Engineer: The target is a YokE-like PH domain-containing protein from Paenibacillus.

Target sequence: MRTDEKELRAISLTLEAGEHIRSCIRCTYDLQQSSEKIPLCGMLAVTSQRIIFYSCTMGIPWVKFINYHHISQAKLEKDLSGTKGSILLINQGVNEVFCHLPNEDRIERFVAVLEQEAGISCEN

Starting minibinder sequence: NEREVRRFKRRLQSASIRRLREVIAELRRKIAAVPPGDEDLRAAYYVGLFYAIERLEEAEAAAQ

Backbone model:
């Protein structure tokens, strides 16, 4: 099974009744609370109810849930080539950084869905 | 609790299909009982659930 299929299945296991994945994108989560700051490669999903991030890096699964009502600010940064990007979410006052978002078309579609579901505009 | 996670993983590697189904059912009950807002506890239970489901699928495939 491909890595992205395993990630999507894991996220699907966390869904509540009536919750649906609206968009997803592979990226790297910067775990700022870890003393070692190990980057977590995984899948970021926008659902009808919340944001879910799942990673299984080096055989260690990790999941984070972010409630839309706890997001006070979102920013989108693109690199100079415009081919990769980073999303910053301020979640209950804590910076959540998702970097290495792939290709521009995937980023634009994902961000559009995120803005719609979260009711927020991503700053540039 | 990295040591506890490693111990849990080792126990699941040798567990029977029946035992794995029991562990999965218990974890689902614990997840359902997590208070709203305790996202760290809920996430920890889901990590265990992911391990158990993966082990169950491997055990079922090996039994084919």
């Amino acid at each position: 099974m491909r890595t992205d299929e395993k990630e999507l299945r894991a996220i699907s296991l966390t869904l509540e009744a009536g919750e649906h994945i609206r968009s997803c994108i592979r990226c790297t989560y910067d775990l700022q609370q870890s003393s070692e700051k190990i980057p977590l490669c995984g899948m970021l999903a926008v659902t009808s109810q919340r944001i879910i991030f799942y990673s299984c890096t080096m055989g260690i699964p990790w999941v984070k849930f972010i409630n839309y009502h706890h997001i006070s600010q979102a920013k989108l940064e693109k690199d100079l080539s415009g081919t990769k990007g980073s999303i910053l979410l301020i979640n209950q006052g804590v910076n959540e950084v998702f970097c290495h978002l792939p290709n521009e078309d995937r980023i634009e579609r994902f961000v559009a869905v995120l803005e719609q579901e979260a009711g927020i505009s991503c700053e540039n | 609790n990295e040591r506890e996670v490693r111990r849990f993983k080792r126990r699941l590697q040798s567990a029977s299909i029946r035992r794995l189904r029991e562990v999965i059912a218990e974890l689902r009950r614990k997840i359902a009982a997590v208070p709203p807002g305790d996202e760290d506890l809920r996430a920890a239970y889901y990590v265990g659930l992911f391990y158990a489901i993966e082990r169950l699928e491997e055990a079922e495939a090996a039994a084919q």

Analyst: All structures and binding effects discussed here are computed rather than measured.

Engineer: The first design is E39T+A43I+Y51F, all in binder helix 3. E39 grazes target F65 and N67, A43 rests on target V63, and Y51 contacts target P61 and hydrogen-bonds to the G59 backbone. What is the expected effect on binding?

Analyst: It is expected to diminish binding, so the starting design remains the current lead. No reliable binding pose emerges, and the loss cannot be assigned to any one substitution.

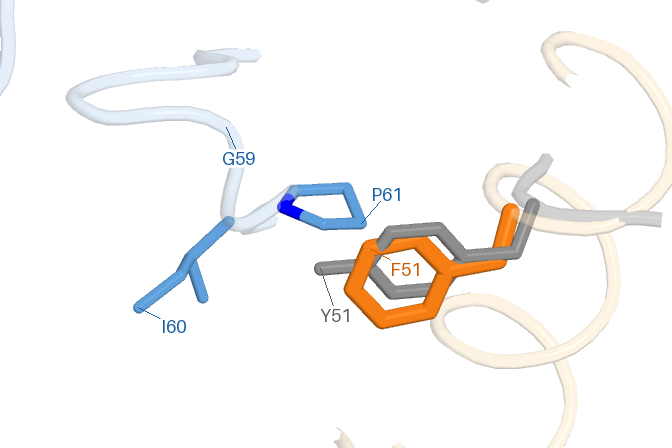
Y51F beside target G59, I60 and P61, with the old side chain gray, the new one orange and target residues blue. These views use one predicted model apiece and draw its polar contacts as dashes; the text counts only contacts that most of the models share.

Engineer: Binder I53, in helix 3, sits against target L13. After I53V, does the binder attach better?

Analyst: Yes, it is predicted to attach far better, and this becomes the current lead. Valine keeps the contact, while binder R28 gains a hydrogen bond to the backbone of target L13. The shorter hydrophobic side chain may let the binder settle close enough for that bond.

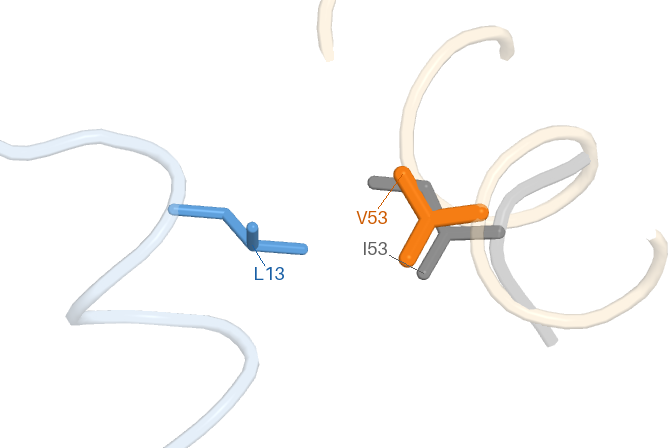
I53V beside target L13.

Engineer: Binder F50, in helix 3, nestles among target A10, L13, T14, Y54, P61 and V63. If I introduce F50Q, does binding go down?

Analyst: Yes, predicted binding drops sharply, and the binder can no longer be placed with confidence. This patch is largely hydrophobic, so a polar amide is probably a poor replacement for the aromatic ring.

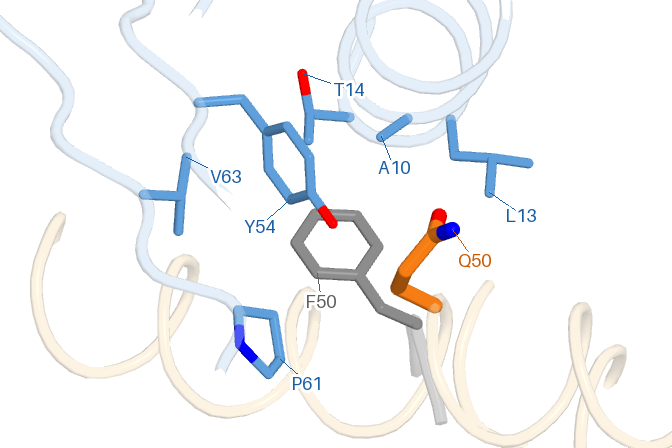
F50Q among target A10, L13, T14, Y54, P61 and V63.

Engineer: Binder A43 rests on target V63. Would ordering A43S give me a better binder than the current lead?

Analyst: No, the prediction is an equivalent binder, so alanine stays. Serine hydrogen-bonds to the backbone of target V63 in place of the packing contact. That bond may only repay the cost of taking a hydroxyl out of water.

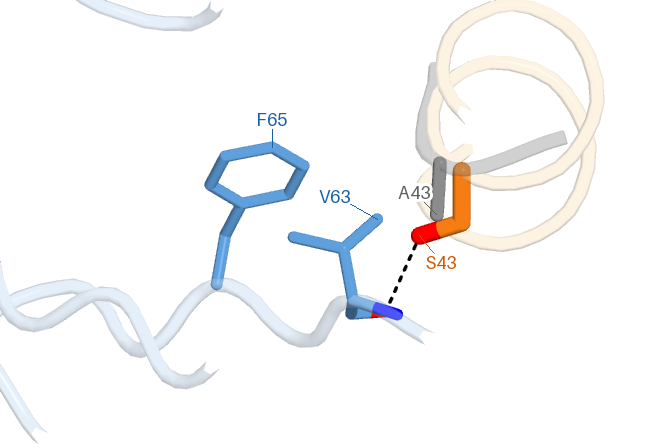
A43S beside target V63 and F65.

Engineer: A43F replaces that same methyl on target V63 with an aromatic side chain. Predict the outcome for complex formation.

Analyst: Complex formation is predicted to be strongly disfavoured. Phenylalanine contacts target W62 and V63, and binder E57 packs against target R9, but binder F50 loses target L13 and binder R42 nears the like-charged target R50. The ring seems to push the helix out of position.

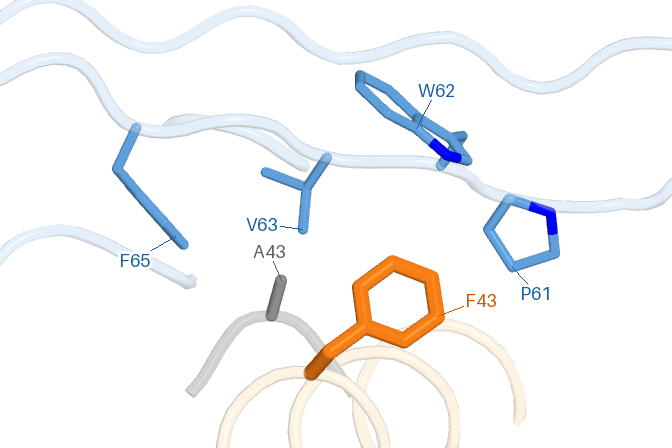
A43F beside target P61, W62, V63 and F65.

Engineer: A43E puts a charged side chain where alanine meets target V63. What effect is expected?

Analyst: Essentially no effect on binding is expected, and the current lead stands. Glutamate lies along target V63, K64 and F65 and hydrogen-bonds to the F65 backbone. Its flexibility probably lets it fit where a rigid ring struggles, so size alone does not govern this position.

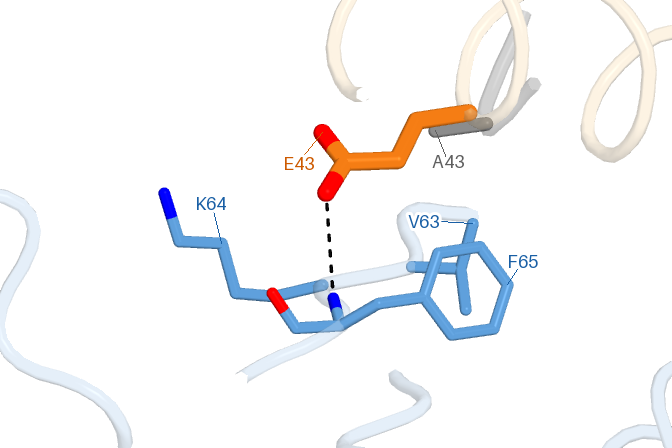
A43E beside target V63, K64 and F65.

Engineer: Binder R28, in helix 2, hydrogen-bonds to the backbone of target L13. Does the binder attach better after R28F?

Analyst: No, it is predicted to attach far less well, with no dependable pose. A phenyl ring cannot donate a hydrogen bond, which fits the idea that arginine helps anchor the binder here, although the ring's shape could also be at fault.

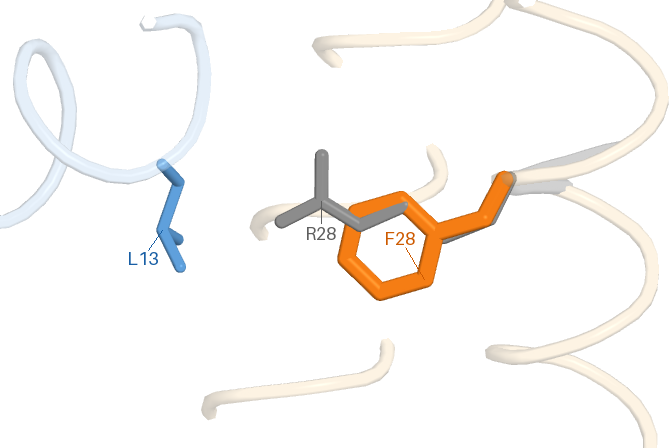
R28F near target L13, with the variant laid onto the earlier design's pose.

Engineer: Binder E39 only brushes target F65 and N67. If I introduce E39N, does binding go down?

Analyst: No, predicted binding goes up greatly, making this the current lead. Asparagine packs against target F65 and hydrogen-bonds to its backbone and to target N67. Binder A43 also reaches F65, though binder R42 comes near target R50. The short, neutral amide can both donate and accept hydrogen bonds, which probably suits this strand better than a carboxylate.

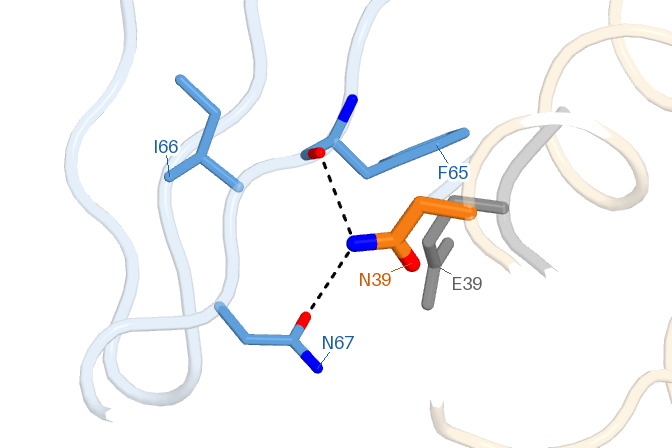
E39N beside target F65, I66 and N67.

Engineer: Binder E2, in helix 1, has no persistent contact with the target. Would E2S give me a better binder?

Analyst: No, an equivalent one is predicted, and E2 stays. Serine makes no lasting contact either, which likely explains the indifference.

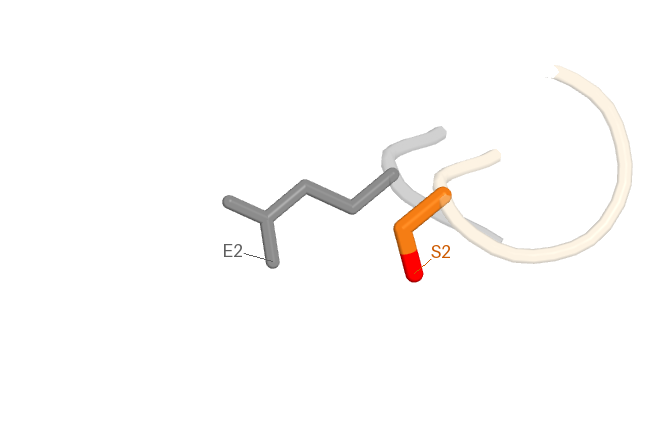
E2S, with no target residue close enough to be drawn.

Engineer: Consider N39E+A43S+G48A, in helix 3. Binder N39 bonds to target F65 and N67, A43 touches target V63 and F65, and G48 has no regular target partner. How does complex formation fare?

Analyst: It is predicted to be strongly disfavoured. Glutamate merely skims target F65, serine bonds to the target V63 backbone, and A48 stays out of contact. Undoing the asparagine is the likeliest cause, given its earlier effect alone, but G48A could contribute.

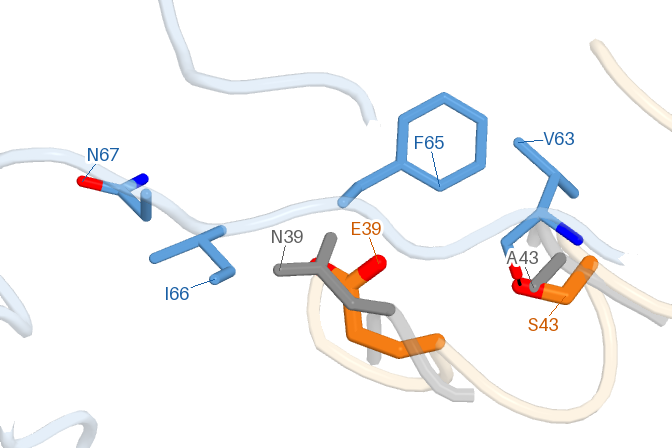
A43S and N39E beside target V63, F65, I66 and N67.

Engineer: In D38E+A43S+Y51I, binder loop residue D38 has no stable target contact, A43 touches target V63 and F65, and Y51 rests on target P61. What is the expected effect?

Analyst: Binding is expected to stay about the same, so none is kept. E38 remains unengaged, serine adds a bond to the target V63 backbone, and isoleucine keeps the P61 contact. Binder E2 and V5 reach target I60, and binder K9 bonds to the target G59 backbone. The contacts do not explain why these additions bring no gain.

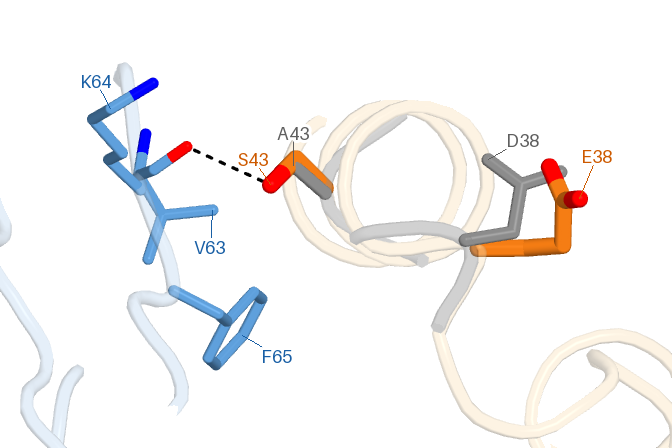
A43S and D38E with target V63, K64 and F65.

Engineer: With A43V replacing the alanine against target V63 and F65, does the binder attach better?

Analyst: No, it is predicted to attach less well. Valine touches only V63, and binder N39 loses its hold on target F65 and N67. Since serine and glutamate are tolerated, the trouble is probably valine's branching right beside the backbone.

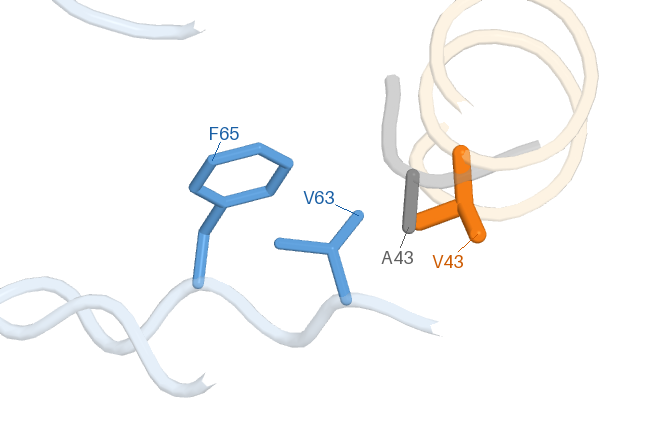
A43V beside target V63 and F65.

Engineer: Binder N39 lies against target F65 and bonds to its backbone and to N67. Does binding go down with N39I?

Analyst: Yes, computed binding drops steeply. Isoleucine finds no steady contact, and binder A43 loses target V63 and F65. Binder R42 moves away from target R50, but that does not compensate. Without the amide's hydrogen bonds, this end of helix 3 seems to lift off.

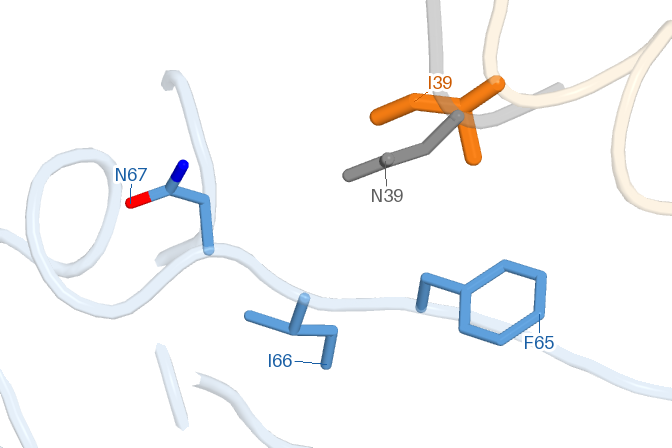
N39I with target F65, I66 and N67.

Engineer: Take V5A+Y51I+A59K. Binder V5 in helix 1 and A59 in helix 3 lack steady target contacts, while Y51 rests on target P61. Would ordering this give me a better binder?

Analyst: Yes, a better binder is predicted, and it becomes the current lead. A5 grazes target I60, I51 keeps P61, and K59 makes no lasting contact. Binder R6 now packs against target I60 and binder K9 bonds to the target G59 backbone, while binder R28 and Y46 lose bonds to the backbones of target L13 and T14, respectively. Closer engagement of helix 1 may help, but no single substitution can take the credit.

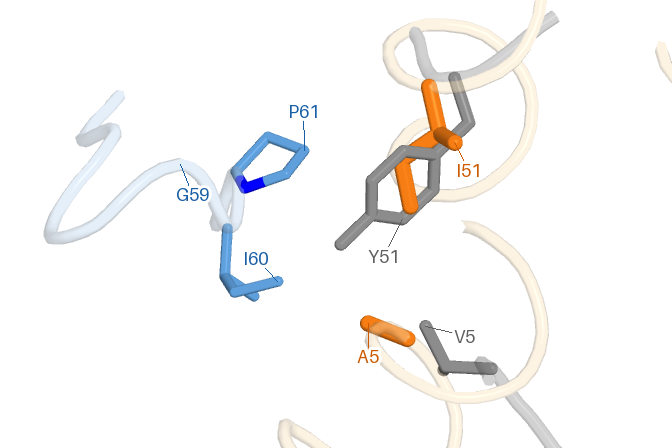
Y51I and V5A beside target G59, I60 and P61.

Engineer: In this lead, binder A43 still touches target V63 and F65. Predict the outcome of A43S on complex formation.

Analyst: It is predicted to leave complex formation essentially unaffected, so alanine stays. Serine keeps both contacts and bonds to the V63 backbone, and binder E54 gains a salt bridge with target K6. Again, the new polar contacts may only replace those made with water.

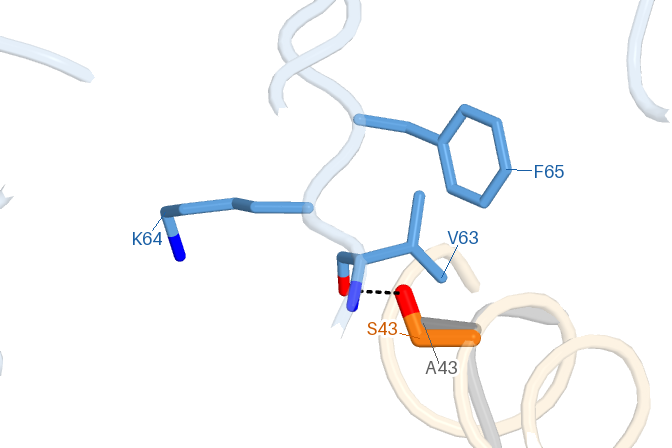
A43S beside target V63, K64 and F65.

Engineer: Binder R6 contacts target I60, Y46 in helix 3 lies against target T14 and F65, and I51 meets target P61. What is the expected effect of R6K+Y46Q+I51T?

Analyst: It is expected to diminish binding greatly. Lysine loses target I60 and threonine scarcely reaches P61, although glutamine touches target T14, V63 and F65. Reduced hydrophobic packing is a plausible cause, but the substitutions' effects cannot be separated.

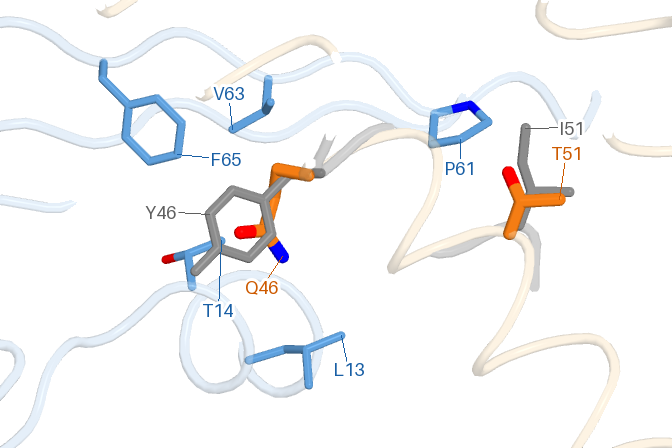
Y46Q and I51T with target L13, T14, P61, V63 and F65.

Engineer: Binder V47, in helix 3, sits on target P61. Does the binder attach better after V47F?

Analyst: No, it is predicted to attach less well. Phenylalanine still meets P61, but binder R6 loses target I60. The larger side chain may hold helix 1 away from the target.

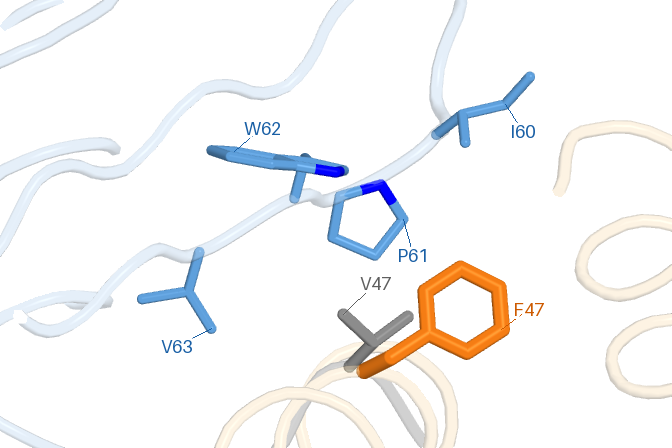
V47F beside target I60, P61, W62 and V63.

Engineer: Which design ranks highest overall?

Analyst: The current lead, V5A+E39N+Y51I+I53V+A59K, which is predicted to bind far better than the start and has a confidently modelled interface.

Its sequence: NEREARRFKRRLQSASIRRLREVIAELRRKIAAVPPGDNDLRAAYYVGLFIAVERLEEKEAAAQ

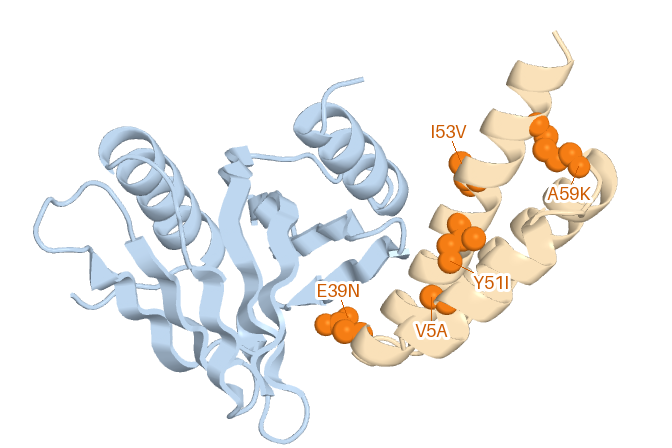
The whole final complex, with the target pale blue, the binder pale orange and side chains that differ from the start as orange spheres.

Engineer: What does this target want from a binder?

Analyst: The predictions favour a hydrophobic face on helix 3 with polar anchors at its ends. At the centre, aromatic F50 covers the target patch around L13, Y54 and V63. Binder Y46 lies against target T14 and F65, V47 and I51 meet target P61, and valine is preferred to isoleucine at binder position 53. At one end, the N39 amide bonds to the target F65 backbone and N67. At the other, binder E57 pairs with target R9, though no substitution probes that bridge. From helix 1, R6 and K9 reach target I60 and G59.

At binder position 43, alanine, serine and glutamate fare alike, while valine and phenylalanine are predicted to weaken binding. The predictions also argue against glutamine at 50, glutamate or isoleucine at 39, and phenylalanine at 28 or 47. They favour side chains that leave their neighbours' contacts intact, and an added hydrogen bond does not by itself promise a gain.